Side chains at the interface of a minibinder and a plant MATH domain

The target was the MATH domain of the Arabidopsis thaliana protein At3g58400: RSRSQNLITEMILLLRVSLHPFVVDGCKWCLTAYPKGYNFIGYLSLYLEVADNGSLPFGWRRHARYTLTLVNQNSKKSFQPNEVQEWFDDSIKWGCPSMFPLNEIHAKDSGFLVNGELKIVAEI

The starting design was a minibinder of 67 residues: MPFPAFLPDDELNPDFEPISLEEAERIARRYGLRPLRAYRGPDGELLFIVERRVGNETYPAVVLIRE

Predicted starting complex, target first:
Amino acid sequence: RSRSQNLITEMILLLRVSLHPFVVDGCKWCLTAYPKGYNFIGYLSLYLEVADNGSLPFGWRRHARYTLTLVNQNSKKSFQPNEVQEWFDDSIKWGCPSMFPLNEIHAKDSGFLVNGELKIVAEI
Amino acid sequence: MPFPAFLPDDELNPDFEPISLEEAERIARRYGLRPLRAYRGPDGELLFIVERRVGNETYPAVVLIRE
């Protein structure tokens, strides 16, 4: 099982942020975050998808076991939902529409938001 | 650890509009998914809450499908 980690610079003014793609097992992956929420008001939303899929053969599919972690940058408890397994294609994103409450992320000294940045780790 | 599909239903973004279960099943069939409920979002994306079966248990999972 391959692992990768991404550090995300989050700007509070952005509705949607696609992080720099990363490669696992020859496949390019992308995390997309909604720092102001998307599906549910007041929650961070995170989605994983296969990036740059135009270079892949027609009808491609990719199976992955993955975890997403919202990292506590002040050595407090990070948040990681249970690992899941899903199939991806060019139309499907899988993830967490209500990853974590935004009011807790922005709380003073919460440790999740440091210098305007969130840290999110995807492990595939 | 909590499931990824924690769904605070009373906090759904009002720009998301429910899809009837019949329509959700028709769309989700193309992907082999069994929807519990679904919503149409503002940018041509569909939010599906789907049933996942692992062994003897079922879990809700969330998928975003581009129309």

Let us begin with the site. The binder's long opening loop ran from target residues F79, P81 and N82, past F40, Y43 and S98, to Y38 and N39. The binder's third strand made backbone hydrogen bonds with the target's S91 and K93, while nearby hydrophobic side chains covered target I92 and W94. All structures and effects on binding were computed, not measured. Each trial mutated the working design, meaning the best one so far, and was compared with it.

Trial 1 was P2L+P8V, both in the opening loop. Binder P2 had touched target F79 and shared a backbone hydrogen bond with N82, while P8 had rested against target F40, Y43 and S98. Predicted affinity fell, and the variant could not be placed reliably on the target. Proline restricts the backbone, so losing two may have loosened the loop.

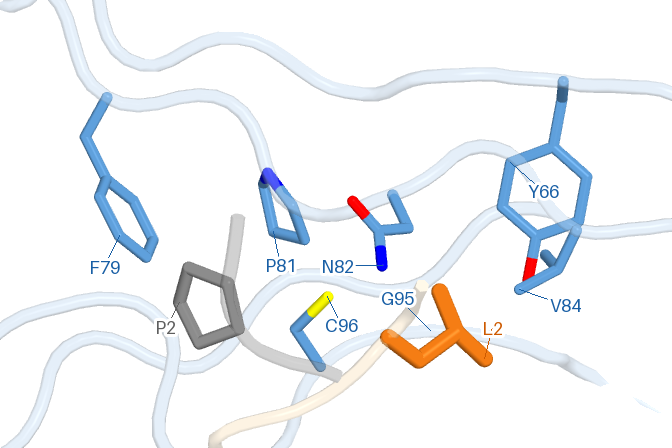
P2L overlaid on the earlier pose, with the old side chain gray, the new one orange, and target residues including F79, P81 and N82 blue. Throughout, dashed lines are the polar contacts of just the one model drawn; the discussion ignores those that don't recur across predictions.

Trial 2 made I65L in the third strand, where the isoleucine had contacted target I92. Predicted affinity was essentially unchanged, and the mutation was not kept. Leucine touched target S91 as well as I92, though some contacts elsewhere disappeared. Either isomer seemed acceptable here.

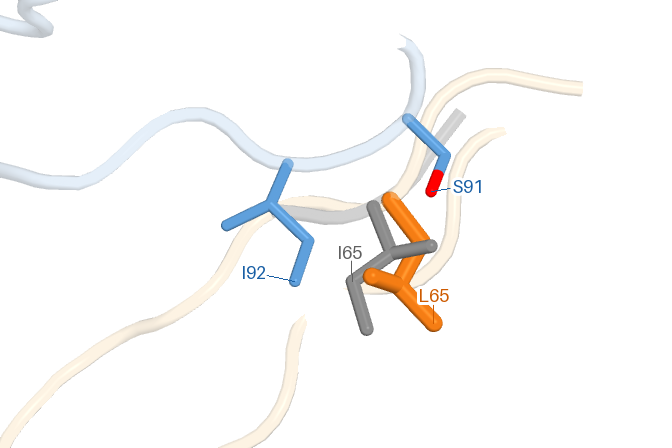
I65L beside target S91 and I92.

Trial 3 combined two loop mutations, F6L+N13I. F6 had only grazed target S98, whereas N13 had hydrogen-bonded to the backbone of target Y38 and N39. The variant was predicted to bind more weakly. No dependable bound arrangement emerged, and this pair alone could not show which mutation was responsible.

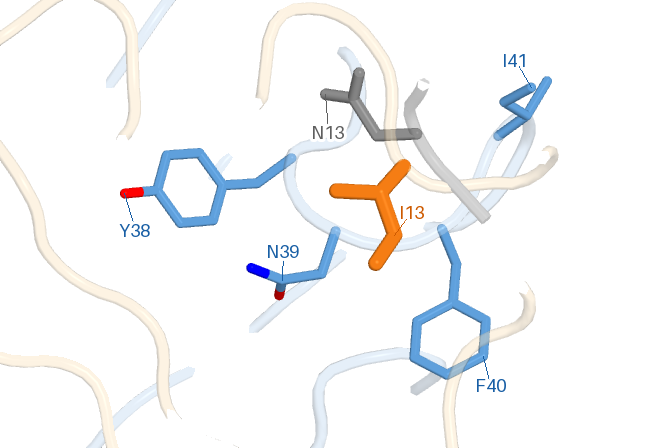
N13I with target Y38, N39, F40 and I41.

In trial 4, L7R+L64R replaced a loop leucine lying on target F40 and a strand leucine nestled among target Y38, Y47 and K93. The modelled interface deteriorated, leaving the binder's position uncertain. Charge was probably unwelcome against these aromatic rings, and an arginine at 64 might also have repelled the target's K93.

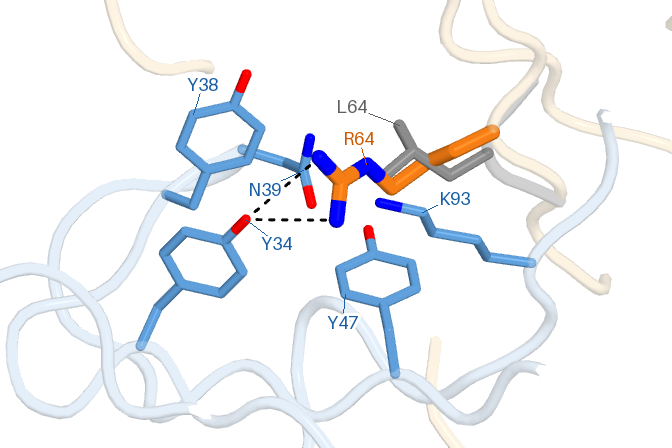
L64R among target Y34, Y38, Y47 and K93.

Trial 5 tested P4Y+L12N in the opening loop. P4 had sat against target P81 and V84, and L12 against target F40. Predicted affinity dropped, with no trustworthy structure to inspect. A bulky replacement for proline, or a polar amide in place of a hydrophobic contact, could each have contributed.

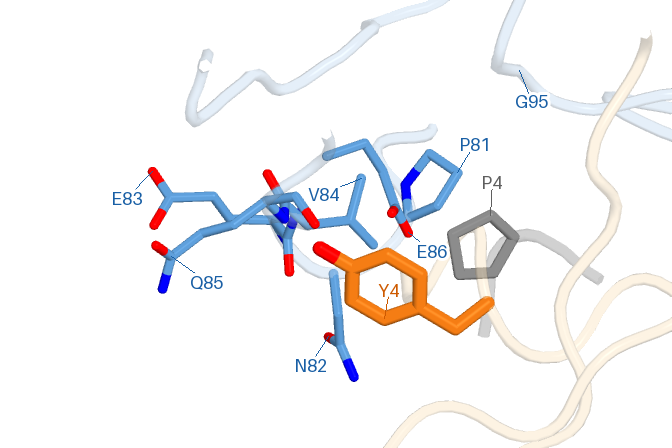
P4Y overlaid on the earlier pose, near target P81, N82 and V84.

Trial 6 was F3L alone, at a loop residue that had merely brushed target N82. Binding was predicted to be weaker, and the complex was poorly defined. So faint an original contact did not explain the loss.

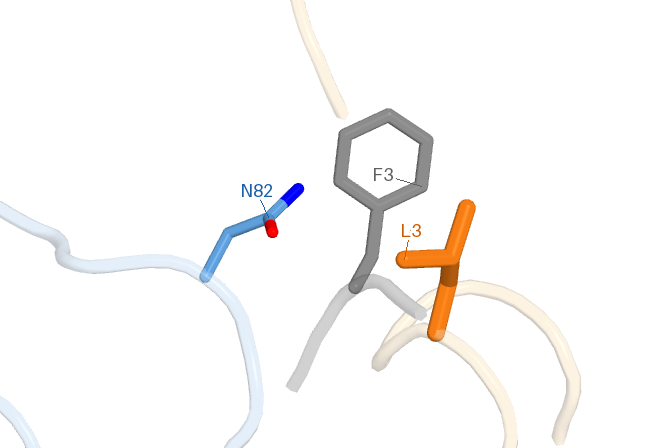
F3L overlaid on the earlier pose, beside target N82.

Trial 7 took N13I by itself, replacing the asparagine bonded to the backbone of target Y38 and N39. The modelled interface deteriorated, and no convincing placement remained. This mutation therefore did harm without F6L, plausibly because isoleucine has no side-chain amide for hydrogen bonding and favors different backbone shapes.

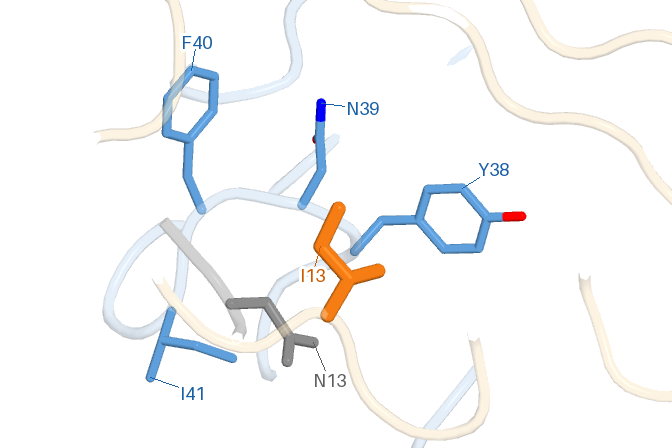
N13I against the target loop from Y38 to I41.

Trial 8, F3R+L12P, changed the loop residues that had skimmed target N82 and leaned on target F40, respectively. Predicted affinity fell, and the new contacts could not be read with confidence. Both positions had featured in earlier losses, so neither mutation could be singled out.

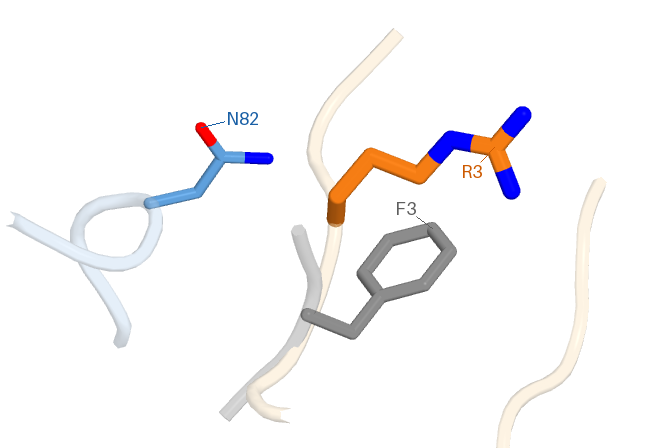
F3R next to target N82.

Trial 9 introduced P8M where the proline had met target F40, Y43 and S98. This variant was predicted to bind more weakly and had no well-defined docking position. Methionine is hydrophobic but flexible, suggesting that hydrophobicity alone could not replace the ring.

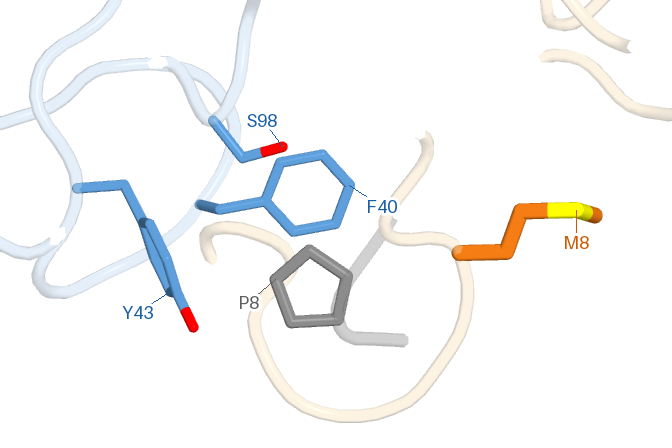
P8M overlaid on the earlier pose, with target F40, Y43 and S98.

Trial 10 offered the same target patch a branched side chain through P8I. Again predicted affinity declined, and the bound geometry was uncertain. Taken with methionine, this pointed to a need for proline's compact shape or backbone restraint.

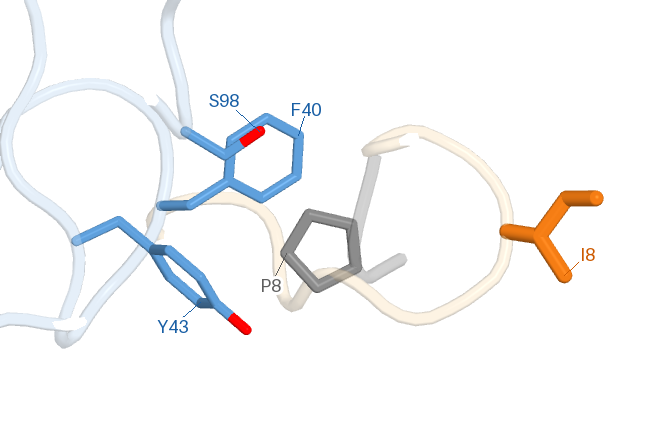
P8I overlaid on the earlier pose, facing target F40, Y43 and S98.

Trial 11 moved to another binder loop with D43M, where the aspartate had lightly touched target Y38. The modelled interface was about as good as before, and the starting design stayed in place. Methionine found no consistent partner, suggesting that this position contributed little.

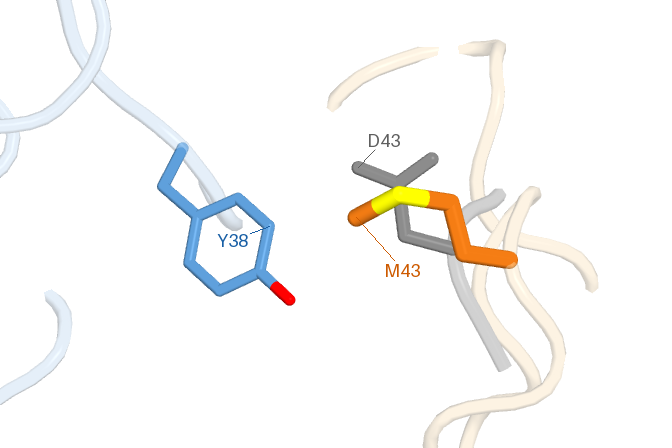
D43M near target Y38.

Trial 12 was P8F+V63W. P8 had lain on target F40, Y43 and S98, and V63, in the third strand, on target I92 and W94. Weaker binding was predicted, without a reliable complex. Tryptophan may have crowded the strand, but the single mutations at position 8 suggested that losing proline was reason enough.

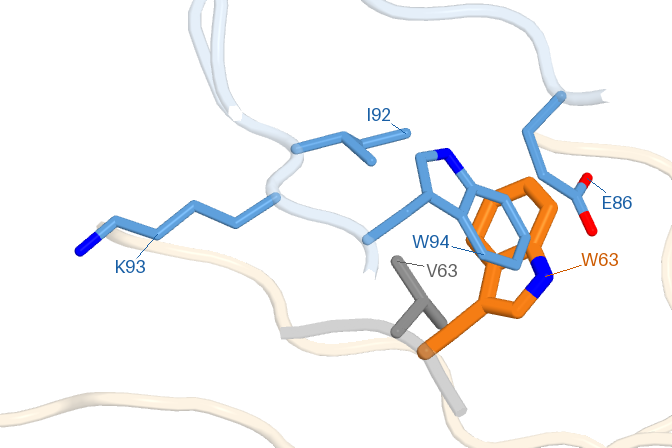
V63W overlaid on the earlier pose, with target E86, I92, K93 and W94.

Trial 13 made L7P, at the loop leucine that had contacted target F40. Predicted affinity rose sharply, and this became the working design. P7 reached target Y43 and S98 as well as F40. Further along, binder P4 gained contacts with target F79 and S98, and M1 gained a hydrogen bond to the backbone of target N82. Adjacent prolines at 7 and 8 probably held the loop in a shape that suited this surface.

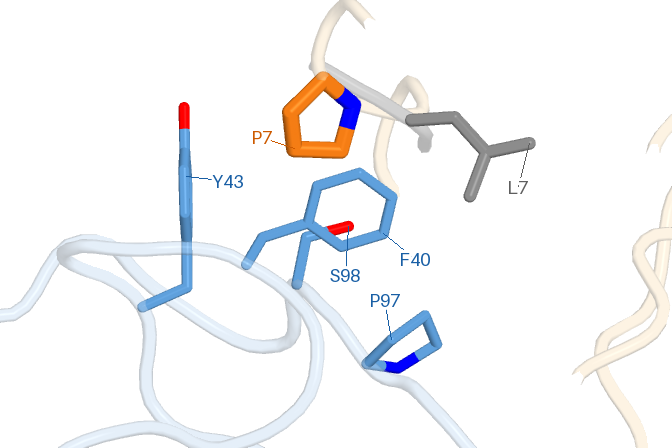
L7P with target F40, Y43, P97 and S98.

Trial 14 added R52V to that design. In the second strand, R52 had formed a salt bridge with target E86 and lain against W94. The modelled interface deteriorated severely. Valine still touched both residues but could not pair with the glutamate's charge, which suggested that the salt bridge, or arginine's long reach, mattered.

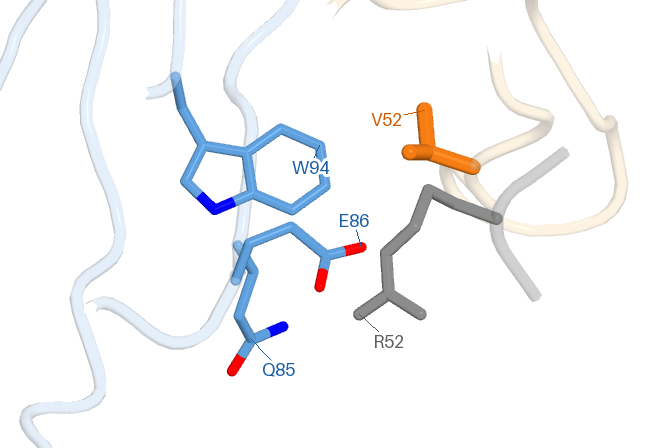
R52V beside target Q85, E86 and W94.

Trial 15 was A5L+R52D. The backbone of loop residue A5 had hydrogen-bonded to target S98, and R52 had engaged target E86 and W94. Predicted affinity fell, though less steeply than with R52V. Neither new residue held a steady contact, and binder M1 lost its hold on target F79 and N82. Losing the salt bridge was again a likely cause, but the contacts did not explain why this pair cost less than valine.

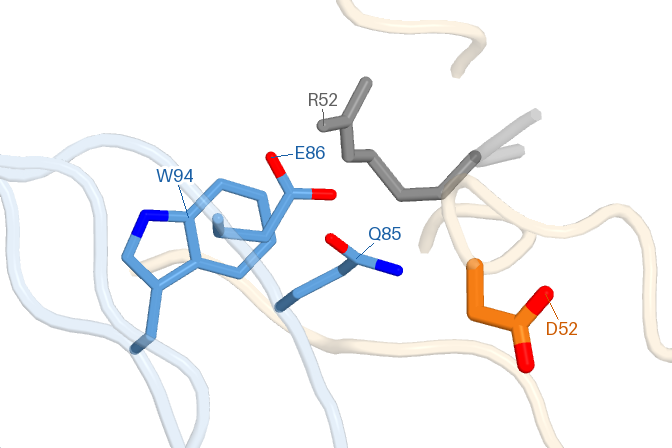
R52D with target Q85, E86 and W94.

Trial 16 placed G41M in the first strand, where glycine had made no lasting contact with the target. The variant was predicted to bind more weakly. Methionine reached target Y38, but binder E11 lost its hydrogen bond to target Y43, and N13 no longer nestled against target N39. The added contact may have come at the opening loop's expense.

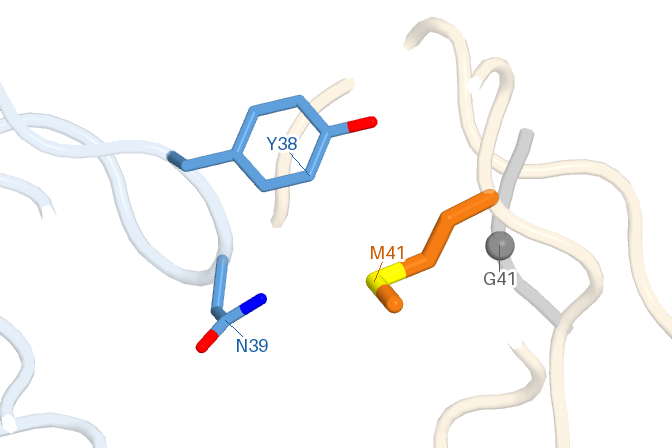
G41M near target Y38 and N39.

Trial 17 tested F6I+G41M. F6 had only skimmed target P97 and S98, and G41 had lacked a regular partner. The modelled interface improved, and both mutations joined L7P in the working design. I6 settled against target F40, and M41 again met Y38. Since G41M alone had been unfavorable, F6I made the difference, perhaps by covering more of the F40 ring. Whether methionine helped in its company remained unknown, because F6I was never tried alone.

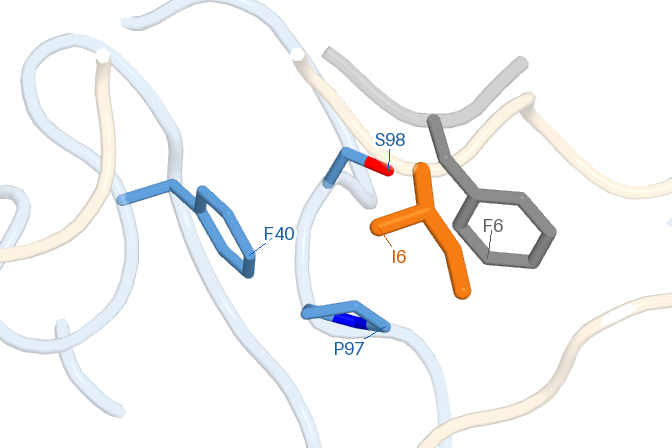
F6I with target F40, P97 and S98.

Trial 18 was R30L+I65Q. R30, in the helix, had no steady contact with the target, and I65 by then only brushed target S91 and I92. Predicted affinity went down. L30 likewise found no partner, and Q65 just grazed S91. The contacts gave no clear explanation, although either change in polarity might have affected the binder's own fold.

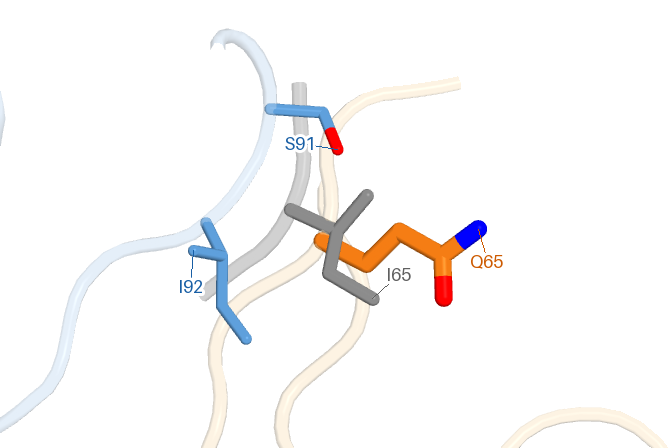
I65Q beside target S91 and I92.

Trial 19 made V50I+R66N. V50, in the second strand, had touched target W94, while loop residue R66 had hydrogen-bonded to the backbone of target D90 and S91, close to the like charge of K93. Predicted affinity held about level, and the pair was not kept. I50 still contacted W94, and N66 retained the backbone link to S91 but lost the bond to D90. Relief of charge repulsion may have offset that loss.

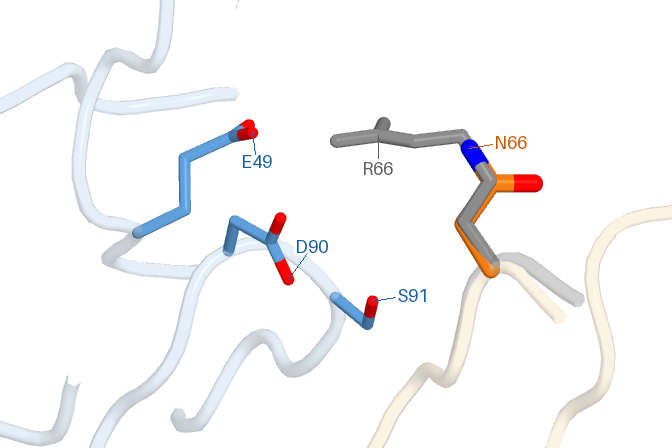
R66N among target E49, D90 and S91.

The best design overall came from trial 17, carried F6I+L7P+G41M, and was predicted to bind far more tightly than the start: MPFPAIPPDDELNPDFEPISLEEAERIARRYGLRPLRAYRMPDGELLFIVERRVGNETYPAVVLIRE

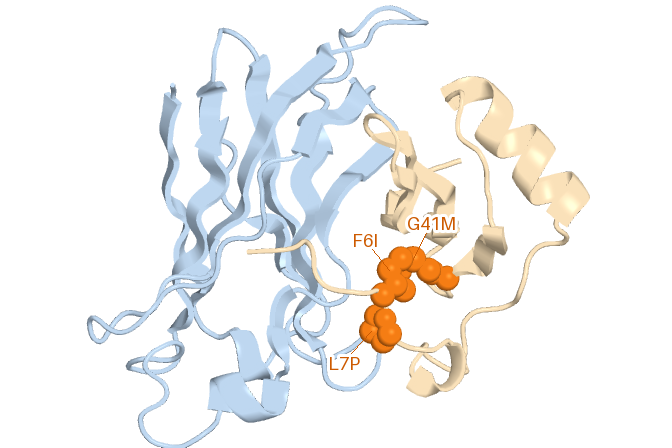
The final complex, with the target pale blue, the binder pale orange, and side chains that differ from the start as orange spheres.

So what did this target want from a binder? The predictions favored a restrained, hydrophobic loop over target F40, Y43 and S98, with prolines at binder positions 7 and 8 and isoleucine at 6, the last tested only alongside M41. They favored keeping phenylalanine at 3, which in the final design lay against target P81, V84 and C96. Two polar positions also stood out: asparagine at 13, bonding to the backbone of target Y38 and N39, and arginine at 52, pairing with target E86.

The best design also kept binder P2, P4, L12, V63 and L64, although these were changed only in pairs, so their individual importance was less certain. Binder positions 43, 50, 65 and 66 tolerated some substitution. The predictions argued against replacing the proline at 8, even with another hydrophobic residue, against trading the amide at 13 or the positive charge at 52 for a nonpolar side chain, and, more tentatively, against putting charged or polar groups where leucines met the target's aromatic rings.